The surface this antibody Fv covered was a patch of β-strands and adjoining loops on an SCP2 domain-containing protein from Cytobacillus. The strands offered leucine and threonine side chains to pack against, with charged residues beside them and in the surrounding loops. Every structure and binding outcome described here was computed, and none was measured.

Target sequence: MKEVTAAFIHEVKTKGHLAVFLKGVTFTLCIRTKDKILCIRFQNGDVKICTPEPTDTYDVLITGTEERICSILMGNEKLRSAIRAKNILVDSTFRRLLFLESLFLLSKQRVS

Starting Fv: VH: QITLKESGPTLVKPTQTLTLTCTFSGFPLNRVGMSISWIRQPPGKALEWLASINKNDEKDYNPSLKSRLTVTKDTSKNQVVLTMTNMDPVDTATYYCARLREYRFDYWGQGTLVTVSS VL: DIQMTQSPSSLSTSVGDRVTITCRASQDIMFLLAWYQQKPGKAPKLLIYDRDKLQSGVASRFSGSGSGTDFTFTISSLQPEDVATYFCQQLVLTSTTFGQGTKLEIK

Binder residues are marked HC or LC for the heavy or light chain, and unmarked residues belong to the target. Numbering is sequential along each chain rather than by an antibody scheme.

At the start, the HC loops met target residues Thr57 to Asp59, Leu89 and Asp91. The LC loops covered Arg32 to Lys34, Thr63 to Thr65, Lys86 and Leu89. Each step made one edit to the parent, the best design up to that point.

## Step 1: HC Arg31 to Leu

The HC Arg31 to Leu variant was one to drop, predicted to bind far worse than the parent. This CDR-H1 arginine had rested against Thr57 of the target, and with leucine the Fv could not be placed reliably. A long, positive side chain probably suited this aspartate-rich stretch better than a hydrophobic one.

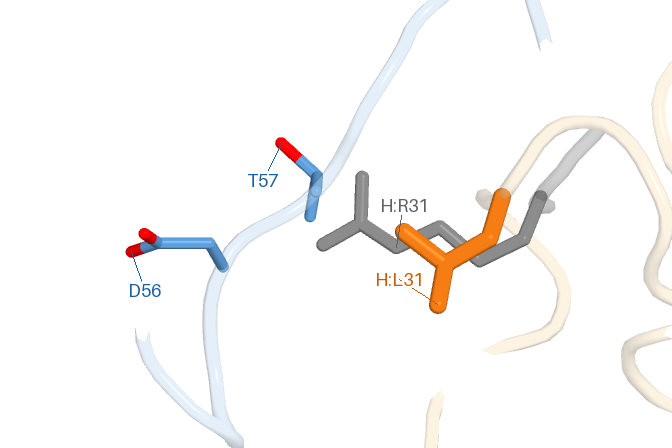
HC Arg31 (gray) to Leu (orange), with target residues Asp56 and Thr57 in blue. Each close-up shows one of several predicted models, with close polar atoms joined by dashes; a bond that most other predictions lack is treated as absent in the text.

## Step 2: HC Arg101 to Glu

HC Arg101 to Glu was expected to bind far more weakly than the parent and was discarded. The arginine, in CDR-H3, had made no consistent target contact, yet the variant had no dependable binding mode. The contacts did not explain this, though reversing a charge near the target's Asp56 may have mattered.

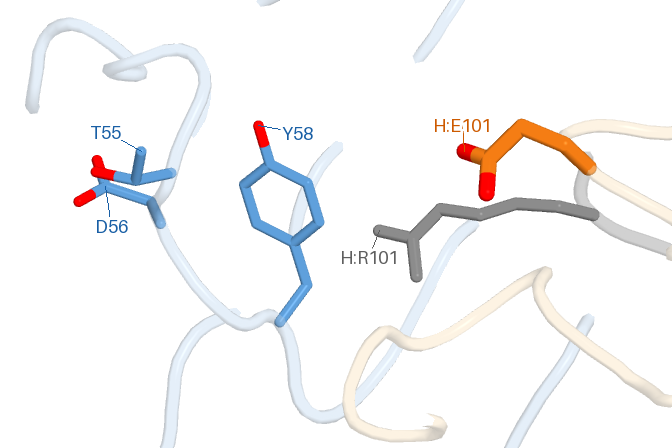
HC Arg101 to Glu, with target residues Thr55, Asp56 and Tyr58.

## Step 3: LC Leu91 to Gly

Once LC Leu91 to Gly was in the sequence, predicted affinity was higher, and this variant became the parent. The CDR-L3 leucine had only grazed the target's Leu89, and glycine made no lasting contact.

The gains lay elsewhere: HC Arg31 formed a hydrogen bond to the backbone of Pro54, and LC Met30 settled against Leu89. Removing a bulky side chain that contributed little may have let the neighbouring loops seat better.

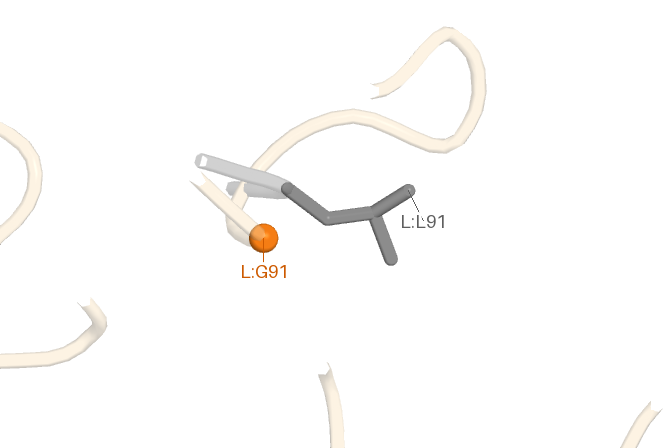
LC Leu91 to Gly, with no target residue near enough to be drawn.

## Step 4: HC Glu102 to Trp

The computed outcome of HC Glu102 to Trp was a large loss of binding, so the parent stood. This CDR-H3 glutamate had formed a salt bridge with the target's Arg32, hydrogen-bonded to Tyr58, and lain against Arg32 and Leu61. With tryptophan, no convincing complex emerged. Its large ring was probably a poor fit for a site that had held a slim side chain with a polar tip.

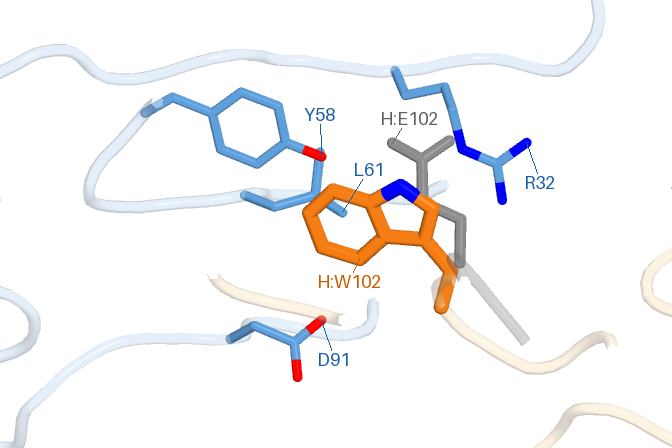
HC Glu102 to Trp, laid onto the parent's pose, with target residues Arg32, Tyr58, Leu61 and Asp91.

## Step 5: LC Asp52 to Asn

Under LC Asp52 to Asn, modelled binding was essentially unaffected, and the edit was not kept. Neutralising this CDR-L2 residue removed its salt bridge to the target's Lys34, and LC Arg51 stopped leaning on that lysine. Meanwhile, the HC Glu102 backbone gained a hydrogen bond to Arg32. Either the changes offset each other or the bridge was worth little, as is common for ion pairs exposed to water.

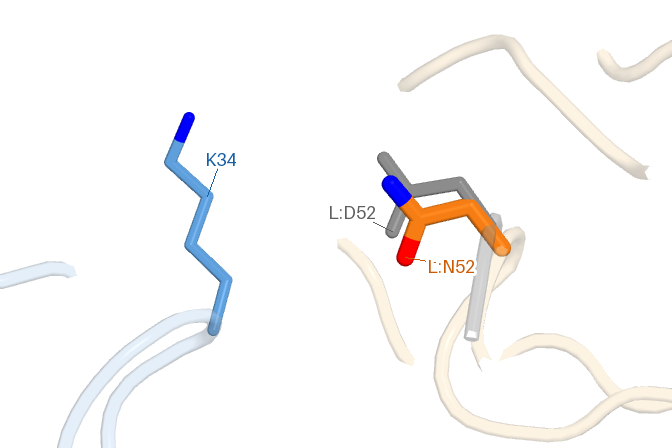
LC Asp52 to Asn, with target residue Lys34.

## Step 6: HC Asn30 to Asp

In silico, the affinity of the HC Asn30 to Asp variant was on par with the parent's. Neither side chain made steady contact with the target from this CDR-H1 position, so the new charge apparently had no partner. Asparagine stayed.

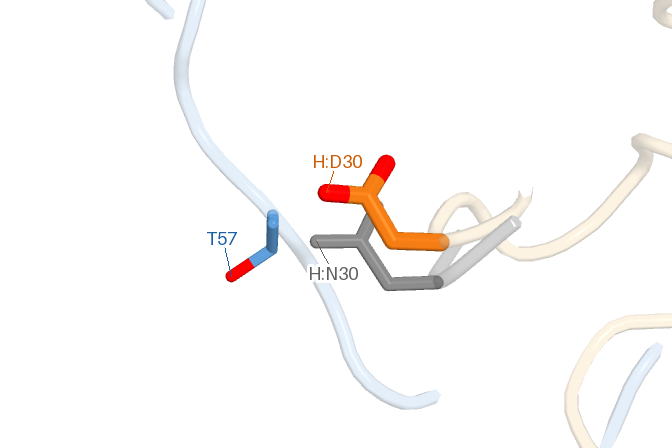
HC Asn30 to Asp, with target residue Thr57.

## Step 7: HC Glu102 to Leu

HC Glu102 to Leu was dropped, with far worse predicted binding. The glutamate's links to the target's Arg32, Tyr58 and Leu61 gave way to an uncertain placement of the whole Fv. Leucine is much closer to glutamate in size than tryptophan is, which suggested that the missing polar tip mattered as well as any excess bulk.

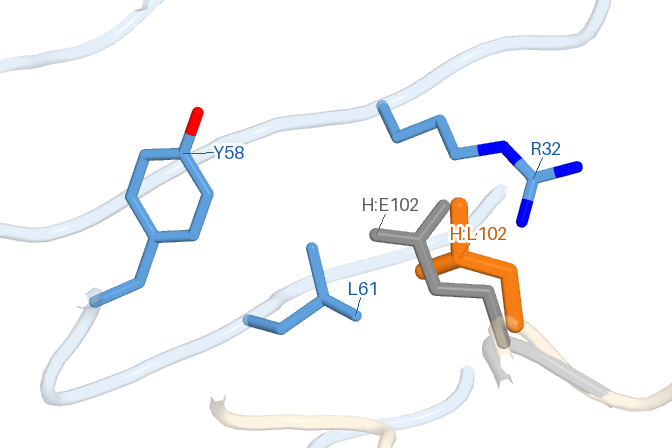
HC Glu102 to Leu, with target residues Arg32, Tyr58 and Leu61.

## Step 8: LC Arg51 to Thr

LC Arg51 to Thr was expected to bind more tightly than the parent and was carried forward. The CDR-L2 arginine had pressed against the target's Lys34, holding two positive charges close together. The small, neutral threonine only brushed that lysine, and the HC Glu102 backbone gained a hydrogen bond to Arg32. Relief of repulsion was the likelier cause, since the same bond had appeared in step 5 without a net benefit.

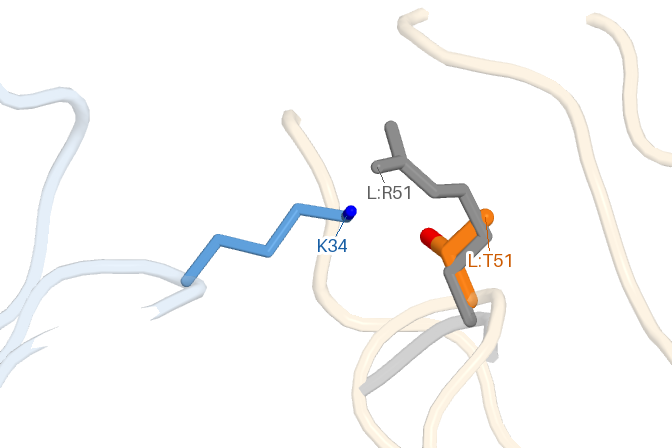
LC Arg51 to Thr, with target residue Lys34.

## Step 9: LC Asp50 to Trp

With LC Asp50 to Trp in place, computed affinity was about unchanged, and aspartate was retained. In CDR-L2, a salt bridge to the target's Arg32 gave way to tryptophan packing against the same residue, a common pairing for arginine.

Elsewhere, the HC Gly33 backbone replaced HC Tyr103 as a hydrogen-bond partner of Asp91, LC Lys53 packed against Lys34, and LC Val92 met Leu89. Arg32 lost its bond to the HC Glu102 backbone but also escaped the nearby positive charge of HC Arg104. The gains and losses seemed to cancel.

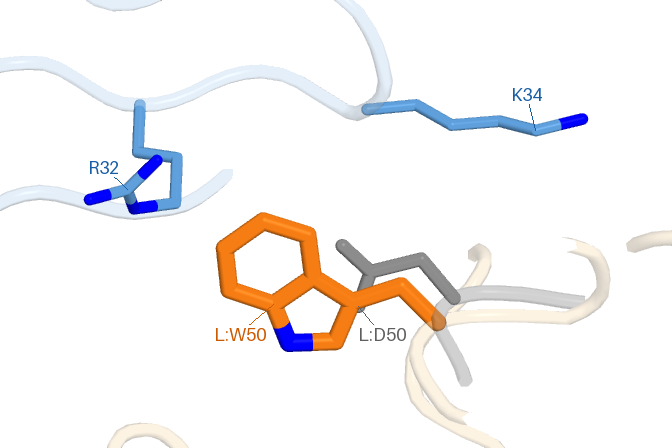
LC Asp50 to Trp, with target residues Arg32 and Lys34.

## Step 10: LC Phe31 to Pro

The predicted result of LC Phe31 to Pro was a large loss of engagement, and the edit was rejected. The CDR-L1 phenylalanine had spanned two target segments, touching Thr33 and Lys34 on one and Thr63 and Gly64 on the other. The proline variant found no well-defined position on the target. Proline probably could not cover that surface, and its rigid backbone may also have distorted the loop.

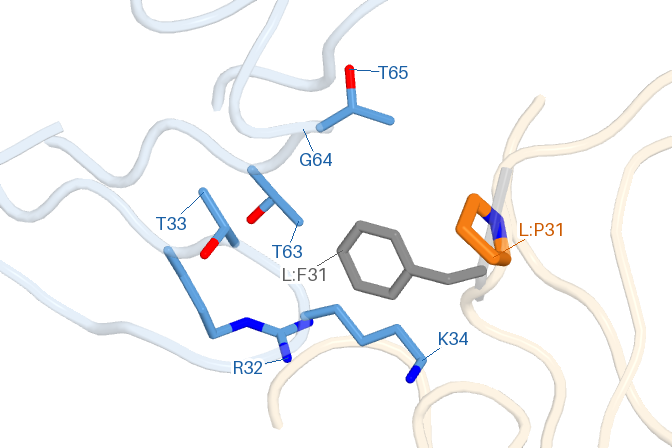
LC Phe31 to Pro, laid onto the parent's pose, with target residues Arg32 to Lys34 and Thr63 to Thr65.

## Step 11: LC Phe31 to Glu

Under LC Phe31 to Glu, the modelled interaction was strongly disfavoured, so phenylalanine stayed. Glutamate could in principle have paired with the target's Lys34, but no trustworthy bound arrangement appeared. Together with the proline result, this pointed to a need for the ring's broad, flat packing face.

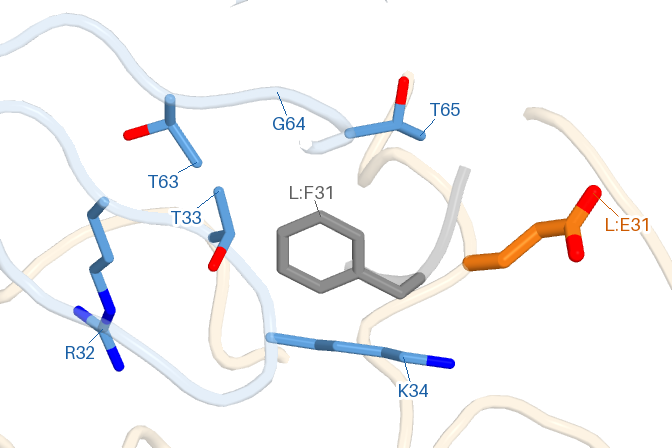
LC Phe31 to Glu, with target residues Arg32 to Lys34 and Thr63 to Thr65.

## Step 12: LC Gln27 to Glu

In silico, LC Gln27 to Glu roughly matched the parent's affinity and was not adopted. The CDR-L1 glutamine had hardly reached the target's Lys86, whereas glutamate formed a salt bridge with it. However, LC Phe31 lost contact with Gly64, and Asp91 again traded its hydrogen bond with HC Tyr103 for one with the HC Gly33 backbone. The lost packing may have offset the new ion pair.

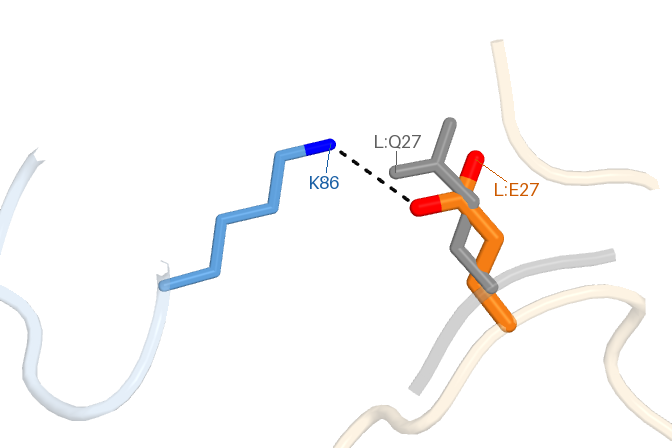
LC Gln27 to Glu, with target residue Lys86.

## Step 13: LC Leu93 to Gly

The LC Leu93 to Gly variant was a keeper, predicted to bind better, and it became the parent. The CDR-L3 leucine had lain against the target's Lys86, which glycine only skimmed. In exchange, the adjacent LC Val92 packed against both Lys86 and Leu89. The extra room or backbone freedom of glycine probably let the valine reach them.

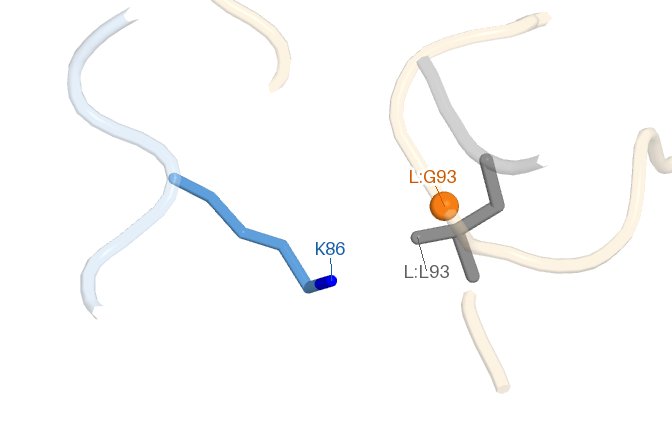
LC Leu93 to Gly, with target residue Lys86.

## Step 14: LC Gln27 to Glu

On the new parent, LC Gln27 to Glu was expected to bind about as tightly as glutamine did, and it was again left out. A glancing contact with the target's Lys86 once more became a salt bridge, but LC Val92 lost its packing on that lysine. The two binder residues may have competed for one flexible side chain.

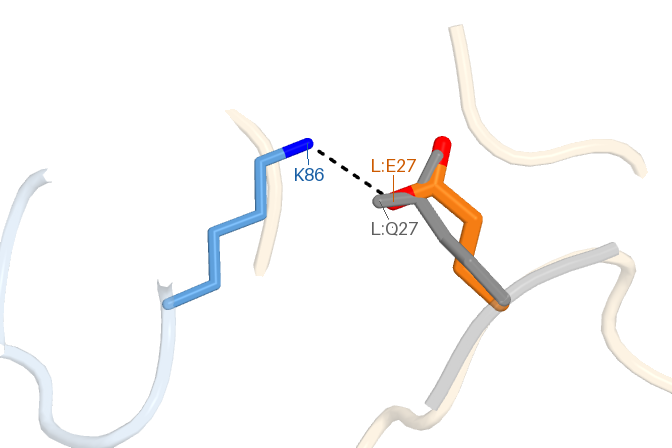
LC Gln27 to Glu, with target residue Lys86.

## Step 15: LC Met30 to Tyr

Once LC Met30 to Tyr was made, predicted affinity was far lower, and methionine was retained. This CDR-L1 residue had fitted against the target's Gly64, Thr65 and Asn87. Tyrosine instead hydrogen-bonded to the Lys86 backbone and leaned on Leu89.

Its neighbours lost packing: LC Phe31 with Gly64, LC Leu32 with Leu89, and LC Val92 with Lys86. The rigid ring appeared to crowd out residues that the flexible methionine had accommodated.

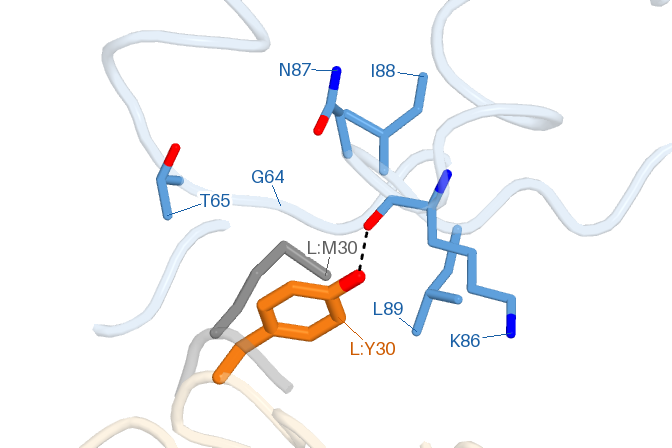
LC Met30 to Tyr, with target residues Gly64, Thr65 and Lys86 to Leu89.

## Step 16: LC Phe31 to Tyr

The computed outcome of LC Phe31 to Tyr was no real change in binding, so the parent stood. Tyrosine kept the ring's contacts with the target's Thr33, Lys34 and Gly64, gave up Thr65, and added hydrogen bonds to the backbones of Lys34 and Gly64. The aromatic ring seemed to be what counted, with the new bonds perhaps only repaying the cost of taking a hydroxyl out of water.

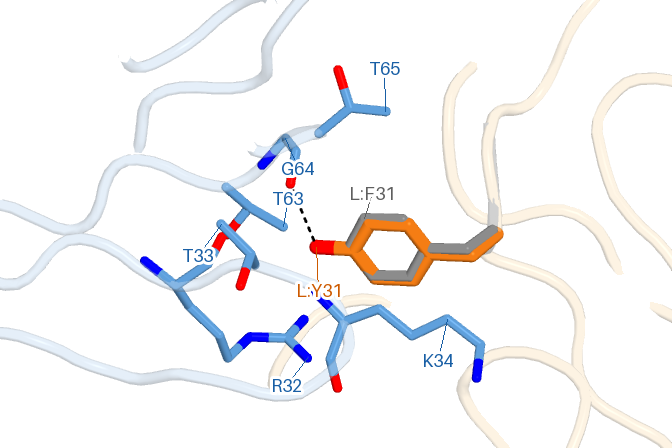
LC Phe31 to Tyr, with target residues Arg32 to Lys34 and Thr63 to Thr65.

## Step 17: HC Glu102 to Gln

Under HC Glu102 to Gln, predicted binding was largely unaffected, and glutamate stayed. Glutamine lost the salt bridge to the target's Arg32 and the contact with Leu61. It kept the packing and backbone hydrogen bond with Arg32, and bonded to Tyr58, which glutamate no longer did in this parent. Set beside tryptophan and leucine, it suggested that shape and polarity mattered more here than charge.

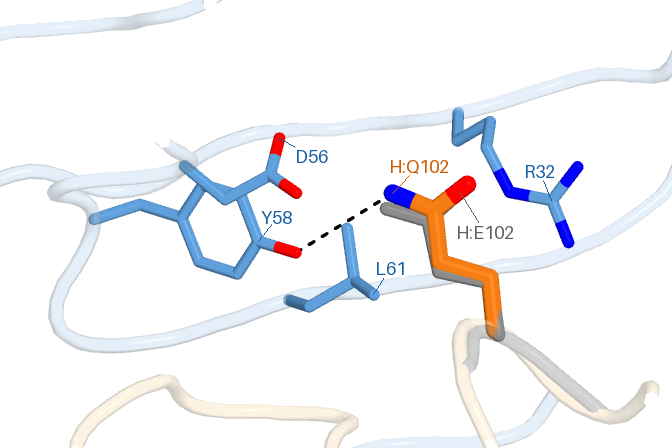
HC Glu102 to Gln, with target residues Arg32, Asp56, Tyr58 and Leu61.

## What this target wanted

The best design of the series combined LC Leu91 to Gly, LC Arg51 to Thr and LC Leu93 to Gly. It was predicted to bind far better than the start, with moderate confidence in the modelled interface.

Final Fv: VH: QITLKESGPTLVKPTQTLTLTCTFSGFPLNRVGMSISWIRQPPGKALEWLASINKNDEKDYNPSLKSRLTVTKDTSKNQVVLTMTNMDPVDTATYYCARLREYRFDYWGQGTLVTVSS VL: DIQMTQSPSSLSTSVGDRVTITCRASQDIMFLLAWYQQKPGKAPKLLIYDTDKLQSGVASRFSGSGSGTDFTFTISSLQPEDVATYFCQQGVGTSTTFGQGTKLEIK

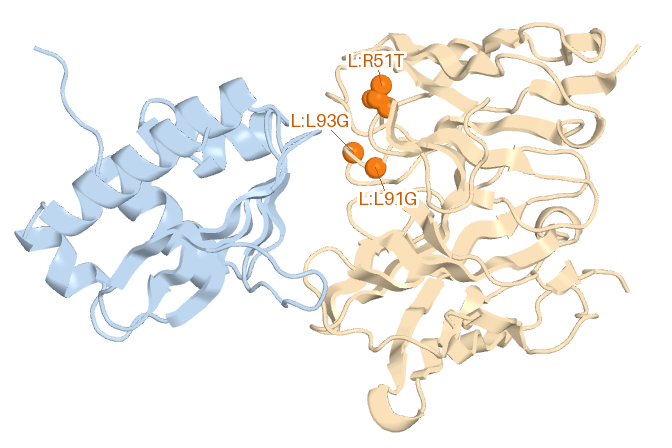
The final complex, with the target in pale blue, the binder in pale orange and the side chains that differ from the start as orange spheres.

In the heavy chain, the predictions favoured arginine at HC 31, which ended up hydrogen-bonded to the target backbone from Pro54 to Asp56, and a slim polar residue, glutamate or glutamine, at HC 102 against Arg32. In the light chain, they favoured an aromatic ring at LC 31 across Thr33, Lys34 and Gly64, with flexible methionine beside it at LC 30. HC Val32, HC Tyr103 and LC Leu32 also packed against the target's strands, but were never varied.

Around those anchors, the predictions preferred small side chains: neutral threonine at LC 51 beside Lys34, and glycines at LC 91 and LC 93 flanking the valine that met Lys86 and Leu89. Adding or removing a single salt bridge made little computed difference. The choices to avoid were a positive charge at LC 51, leucine at HC 31, hydrophobic residues at HC 102, a bulky ring at LC 30, loss of the ring at LC 31, and charge reversal at HC Arg101, even though that residue made no steady contact with the target.